# Nanobody side chains at a transferase surface

A tryptophan on a beta strand marks this binding site on a transferase from Micrococcales. The binder is a nanobody whose three binding loops, CDR1, CDR2 and CDR3, all reach that indole ring in the starting model. All structures and binding outcomes here are predictions, with no affinity measurements behind them.

Target sequence: MKKRYEELETEDGVTVRYRRHDNGGGLVAMAATVDPTTYVAETAWVDPGATIGGGAHIGAHVWVEPGAVVGPHAQLGTHVHVGRGAVIGSDARLATRVSVGAGAHVADDTRVPAEAVVPARTQVTPATSHTLAA

Starting nanobody: QVQLVESGGGMVQPGGSLRLSCAASGFTSDYSFMSWVRRAPGKGPEWVSTIILFSGLKNYADSVKGRFTISRDNAKNTLYLQMNSLKPEDTALYYCAAGPSFYRFDHWGQGTQVTVSS

A model of the two together, with the target as the first chain:
Amino acid sequence: MKKRYEELETEDGVTVRYRRHDNGGGLVAMAATVDPTTYVAETAWVDPGATIGGGAHIGAHVWVEPGAVVGPHAQLGTHVHVGRGAVIGSDARLATRVSVGAGAHVADDTRVPAEAVVPARTQVTPATSHTLAA
Amino acid sequence: QVQLVESGGGMVQPGGSLRLSCAASGFTSDYSFMSWVRRAPGKGPEWVSTIILFSGLKNYADSVKGRFTISRDNAKNTLYLQMNSLKPEDTALYYCAAGPSFYRFDHWGQGTQVTVSS
């Protein structure tokens, strides 16, 4: 049987619901806010409390953790991980397998190279993105 | 490469209990959705339960809610299914499967047989 949503529970028994996003088919928590114009790939996963602005692209196998914010027109490559409460600026471009740590901030217009790791609670800007370790 | 090996099946009387295990080898960062799927004689595959490895969020088919509990031990790369209050209709070959999303079963084990009868 096909459902309009998937219902899951935490270890404490709290119910969490996810839906398929119309643009791309990705799983989006009902408690997340994702603009309808944003593409969310079928294998992507957006958790409760996340906010994703319009015109963004969320690639295959991307995981956006609870409370993360992804700005308008941001482009997230395949296998990108956005940690709990992290902020991705407008028009930022995160290449394949970038990992953004919890509470980290990627400034607007920043391009983060493939496989880079943005450490938790740090800031990355267009001026500093090339210094990131993988 | 991911390999999945189930164990713990057997014969049990109605009302009995069994615990299934699924040992995963290899690292599976892309395969965070792990599931139990069963195939009864003469029927197609039936999804039983899924757990998301890193969040611990889980769900169950209506037919098993309250009787079955899915869990995992990430340090051992092992998935479990605790089956209580077993019924004859639970008789099936039980598979462990891994994939990148709900109902995507990219890797399968060989299955372990569960038979519930008097």

Numbering runs sequentially along each chain, not by an antibody scheme. The tryptophan is target W45, and binder F33, I52 and F102 initially rest against it. Each variant is built on and compared with the template, meaning the best design so far.

## 1. S101Y

What happens when S101Y puts an aromatic ring in the binder's CDR3?

Prediction: The modelled interaction gets much weaker. Serine hydrogen-bonds to target R20, whereas the tyrosine variant cannot be placed reliably on the target. Both side chains carry a hydroxyl, so the likelier problem is the ring's bulk and longer reach.

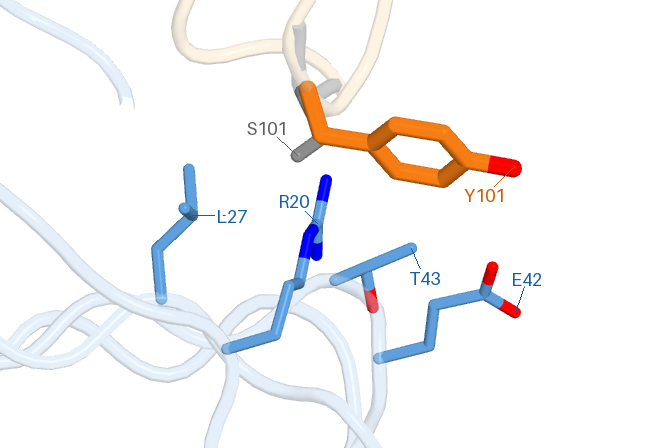
S101Y is shown with the old side chain in gray, the new one in orange, and target R20, L27, E42 and T43 in blue. These views use one predicted model apiece and draw its polar contacts as dashes; some don't hold up in repeat predictions, and the text doesn't count them.

## 2. D30K

How does the charge reversal D30K in CDR1 fare?

Prediction: It is heavily disfavored by the calculation. Aspartate forms a hydrogen bond with target H79, and with lysine no dependable binding arrangement emerges. A carboxylate can accept a hydrogen bond from histidine and a charged amine cannot, which may contribute to the loss.

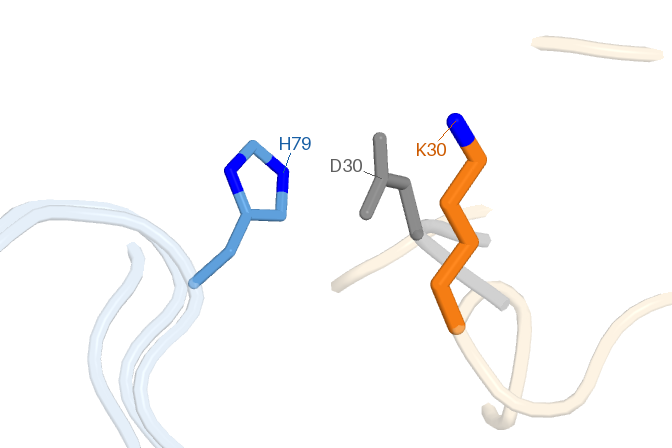
D30K is shown beside target H79.

## 3. P100N

What follows when P100N replaces the CDR3 proline with a polar amide?

Prediction: A far weaker modelled interaction results. Proline lies against target T43, but the asparagine variant has no convincing bound position. Proline restricts backbone rotation, so it may be holding the loop in a useful shape.

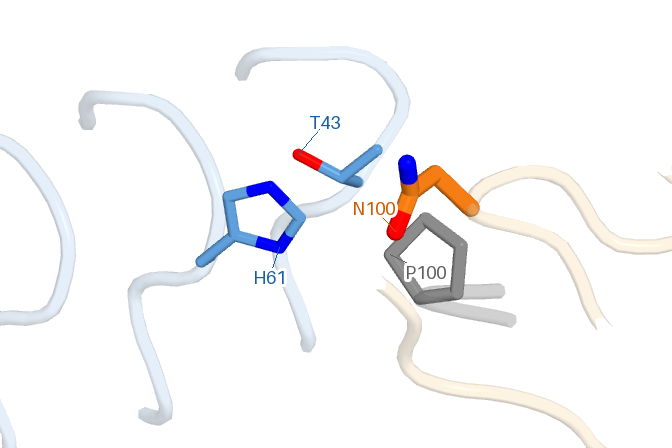
P100N appears with target T43 and H61.

## 4. K58R

Does it matter which positive residue CDR2 carries, as in K58R?

Prediction: Yes, the modelled interaction gets stronger, and K58R enters the template. Both residues form a backbone-to-backbone hydrogen bond with target E9, but arginine also rests against E11. Its broad guanidinium group plausibly suits this acidic stretch.

Elsewhere, binder F54 gains contact with target W45. Binder F33 leaves target L27, P100 eases away from target T43, and S101 loses its hydrogen bond to target R20. The benefit may therefore involve a wider shift in fit.

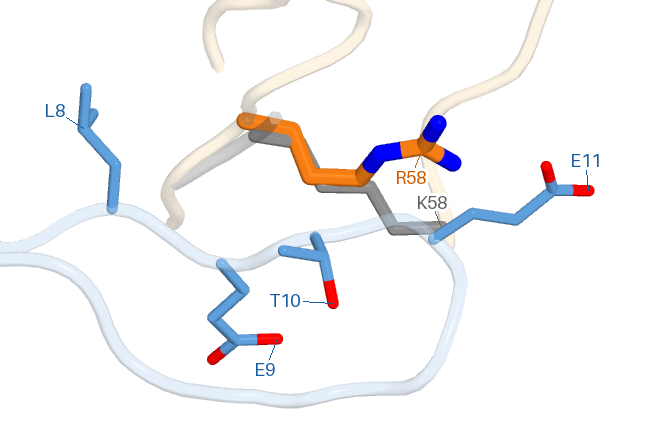
K58R is drawn alongside target L8, E9, T10 and E11.

## 5. F102Y

How does the new template respond to F102Y, which adds a hydroxyl in CDR3?

Prediction: The calculation disfavors it. Phenylalanine nestles among target E6, L8, L27 and W45. Tyrosine keeps E6 and L8 but loses L27 and W45, while binder S101 picks up target T43. A polar hydroxyl may be costly to bury in this largely hydrophobic patch.

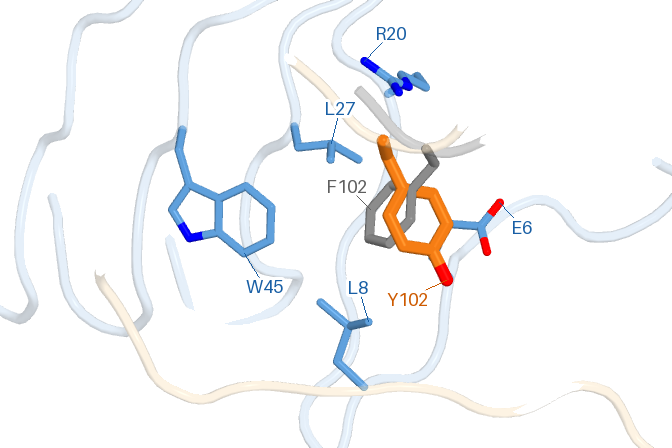
F102Y sits among target E6, L8, R20, L27 and W45.

## 6. P100L

What does P100L, a larger hydrophobic side chain in CDR3, do?

Prediction: It greatly weakens the modelled interaction. Proline only grazes target T43 in this template, yet the leucine variant yields no trustworthy complex. So large an effect from so light a contact suggests a role in loop shape.

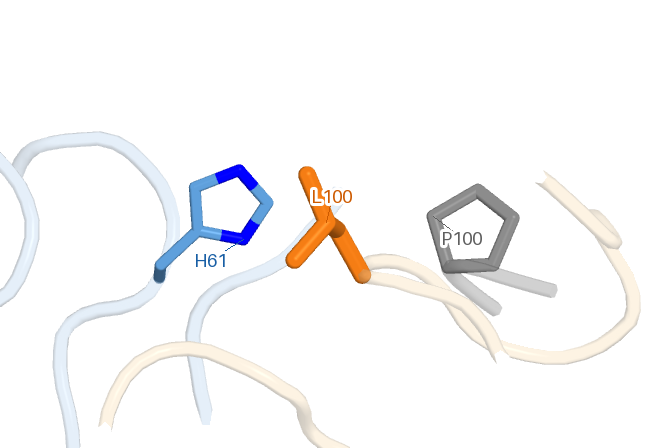
P100L is shown near target H61.

## 7. F54Y

Which way does F54Y, an added hydroxyl in CDR2, move the result?

Prediction: The modelled interaction gets weaker. Phenylalanine spans target W45 and W63, whereas tyrosine retains just W63. Binder D30 shifts its packing from target H61 to H79, and binder S101 regains its hydrogen bond to target R20. These gains apparently do not make up for a poorer fit against the tryptophans.

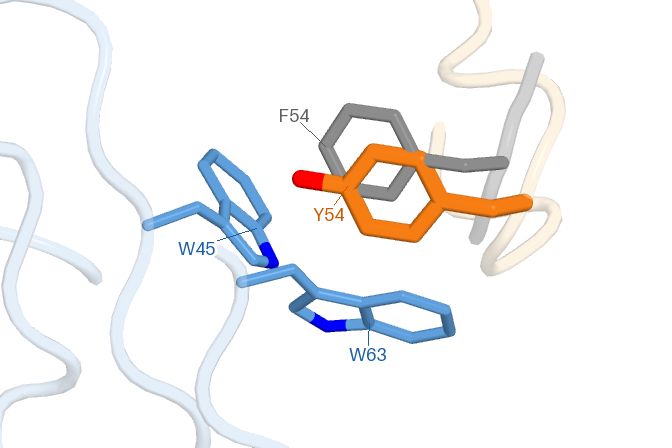
F54Y is pictured with target W45 and W63.

## 8. F102M

What is the effect of F102M, which trades a CDR3 ring for a flexible chain?

Prediction: The modelled interaction is about the same, and the template keeps phenylalanine. Methionine holds on to target L8 but gives up E6, L27 and W45, so the contacts do not explain the tie. Taken with F102Y, this suggests that nonpolar character matters more here than aromaticity.

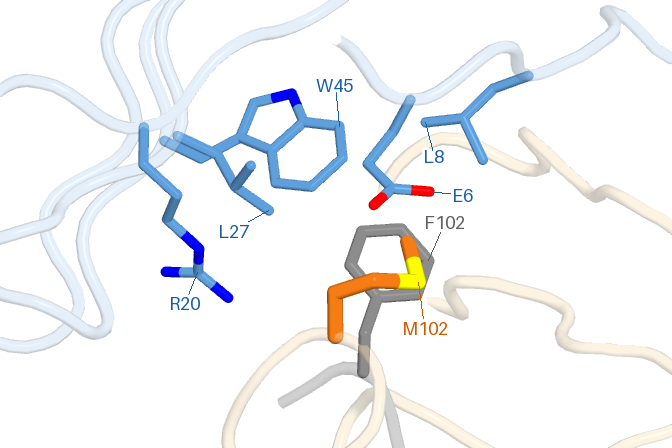
F102M appears amid target E6, L8, R20, L27 and W45.

## 9. P100V

How does the beta-branched valine of P100V compare with proline in CDR3?

Prediction: Valine is disfavored by the calculation. Like proline it brushes target T43, and it also lightly touches H61. Binder N59 gains a hydrogen bond to the backbone of target E7, but binder I52 and F102 lose target L8, and D30 loses target H61. These scattered effects fit the idea that proline helps set how the nanobody sits.

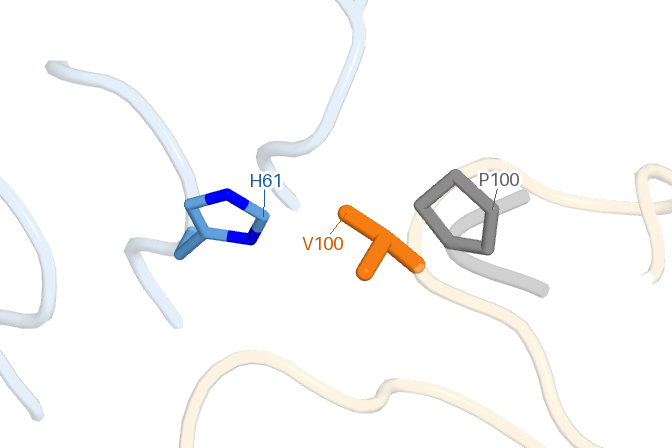
P100V is drawn next to target H61.

## 10. D30Y

What comes of D30Y, a neutral aromatic in place of the CDR1 acid?

Prediction: The change weakens the modelled interaction. Aspartate leans on target H61 and hydrogen-bonds to H79. Tyrosine lies against both histidines but lacks that bond. Together with D30K, this points to a preference for a short hydrogen-bond acceptor.

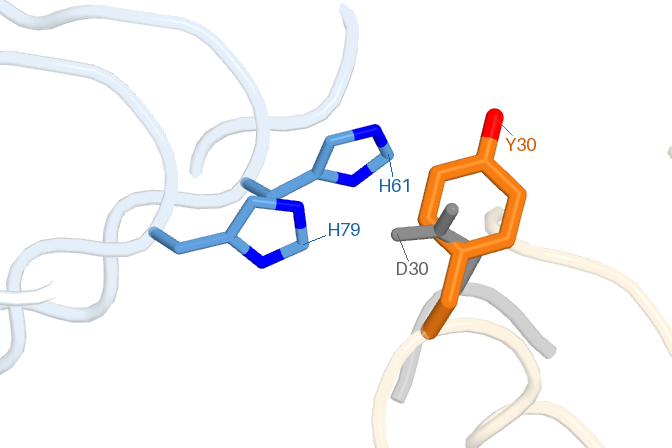
D30Y is shown with target H61 and H79.

## 11. F33L

How does the design fare when F33L removes a ring from CDR1?

Prediction: The calculation favors it, and F33L joins K58R in the template. Phenylalanine touches target W45, while leucine makes no consistent contact with the target. The contacts do not account for the gain, although a smaller residue might ease crowding near the tryptophan.

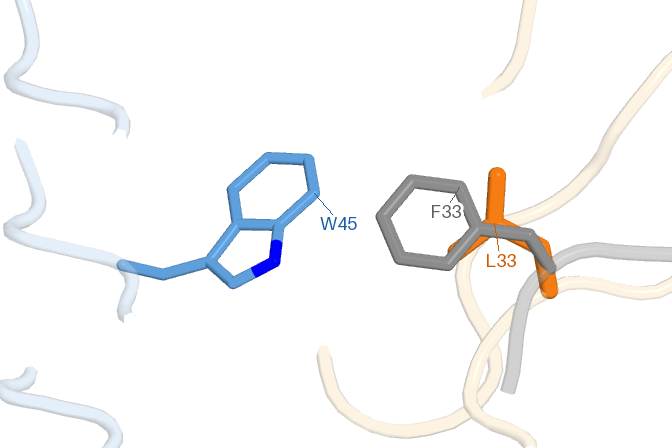
F33L is pictured beside target W45.

## 12. F54Y with L33 present

What does the CDR2 change F54Y do on the F33L/K58R template?

Prediction: Here the modelled interaction becomes much weaker. Tyrosine again keeps target W63 and loses W45, and binder D30 again parts from target H61. The same losses on both templates suggest that the hydroxyl fits poorly, though they do not explain why the penalty is now larger.

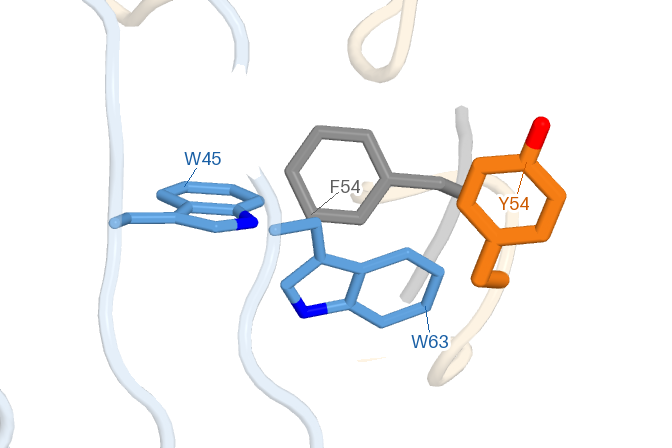
F54Y appears alongside target W45 and W63.

## 13. L57F

What happens when L57F enlarges a hydrophobic side chain in CDR2?

Prediction: This variant is strongly disfavored by the calculation. Leucine fits against target L8, T10 and Y18. Phenylalanine keeps L8 and T10 and adds E9 and V16, but loses Y18, while binder S32 comes up against target W45. A rigid, flat ring may distort the fit on a surface that suits branched leucine, even as it finds new neighbors.

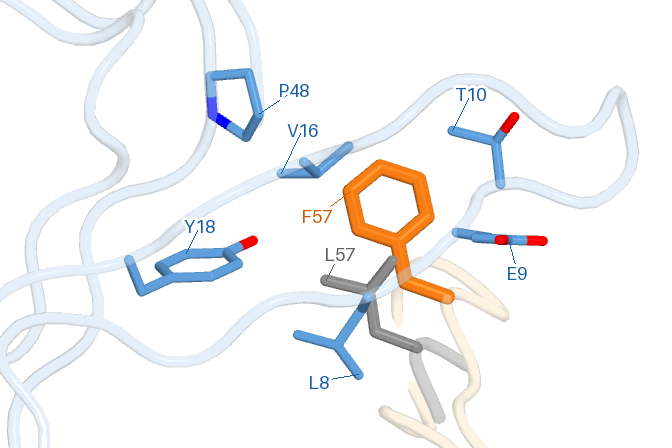
L57F is surrounded by target L8, E9, T10, V16, Y18 and P48.

## 14. S29E

How does an extra negative charge in CDR1, from S29E, affect the outcome?

Prediction: The modelled interaction is essentially unchanged, so serine stays. Serine only skims target H79, whereas glutamate presses against it and forms a salt bridge with target R97. The cost of desolvating and ordering these flexible charged groups may cancel their attraction.

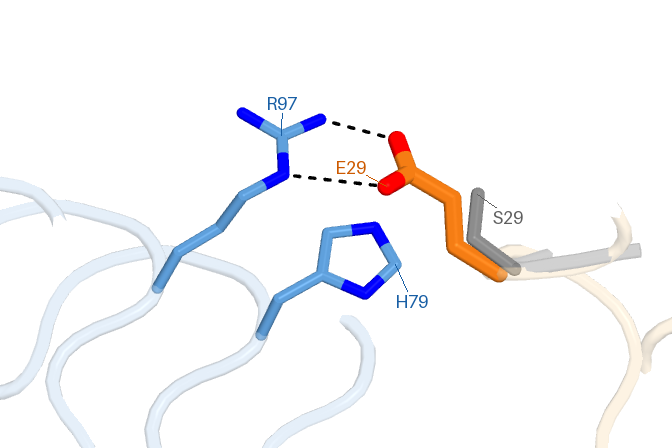
S29E is drawn with target H79 and R97.

## 15. I52V

What results when I52V shortens a CDR2 side chain by one carbon?

Prediction: The modelled interaction gets stronger, and I52V is carried forward with F33L/K58R. Isoleucine and valine both rest on target W45, so the contacts offer no clear reason. Valine may keep the hydrophobic contact while giving nearby side chains more room.

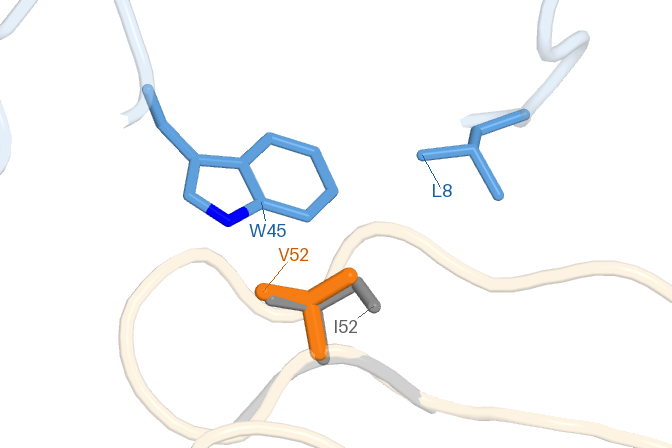
I52V is shown next to target L8 and W45.

## 16. Y103Q

Where does Y103Q, an amide replacing a phenol in CDR3, leave the design?

Prediction: The calculation has no clear preference, and the template retains tyrosine. Tyrosine hydrogen-bonds to target E6, while glutamine makes only glancing contact with target E6 and R20. That bond seems to add little net benefit, perhaps because water can satisfy the glutamate instead.

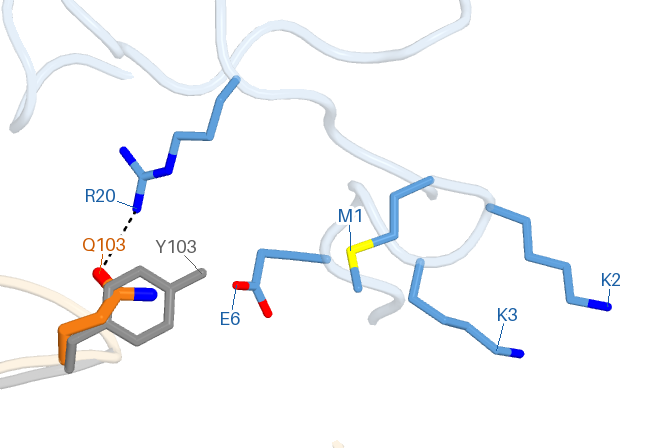
Y103Q appears with target M1, K2, K3, E6 and R20.

## The resulting design

The best design overall is F33L/I52V/K58R. Its modelled interaction is far stronger than that of the starting nanobody, and its interface is predicted with moderate confidence.

Final sequence: QVQLVESGGGMVQPGGSLRLSCAASGFTSDYSLMSWVRRAPGKGPEWVSTIVLFSGLRNYADSVKGRFTISRDNAKNTLYLQMNSLKPEDTALYYCAAGPSFYRFDHWGQGTQVTVSS

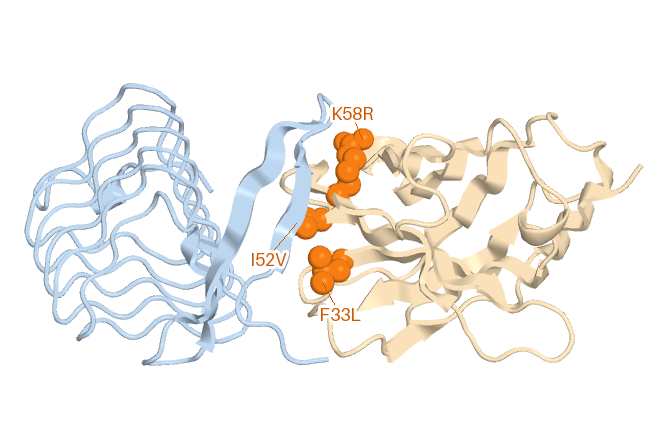
The whole final complex shows the target in pale blue and the binder in pale orange, with side chains that differ from the start as orange spheres.

## What this target wants from a binder

The predictions favor a nonpolar core of well-matched side chains around target W45. Binder F54 spans target W45 and W63, compact V52 meets target W45, and L57 covers target L8, T10, V16 and Y18. Binder F102 fills the patch formed by target E6, L8, L27 and W45, where methionine does about as well. At binder position 33, leucine is preferred to phenylalanine despite lacking a steady contact.

Around that core, the predictions favor aspartate at binder position 30, hydrogen-bonded to target H79, and arginine at 58, lying along target E9 and E11. Binder R58 and N59 also hydrogen-bond to the target backbone at E9 and E7, respectively. In CDR3, proline at 100 and a small serine at 101 are preferred to the alternatives tried, possibly for loop shape and space. Binder positions 29 and 103 tolerate the polar replacements tested.

The calculations argue against adding a hydroxyl at binder position 54 or 102, putting a bulky ring at 57 or 101, placing lysine or tyrosine at 30, and replacing P100.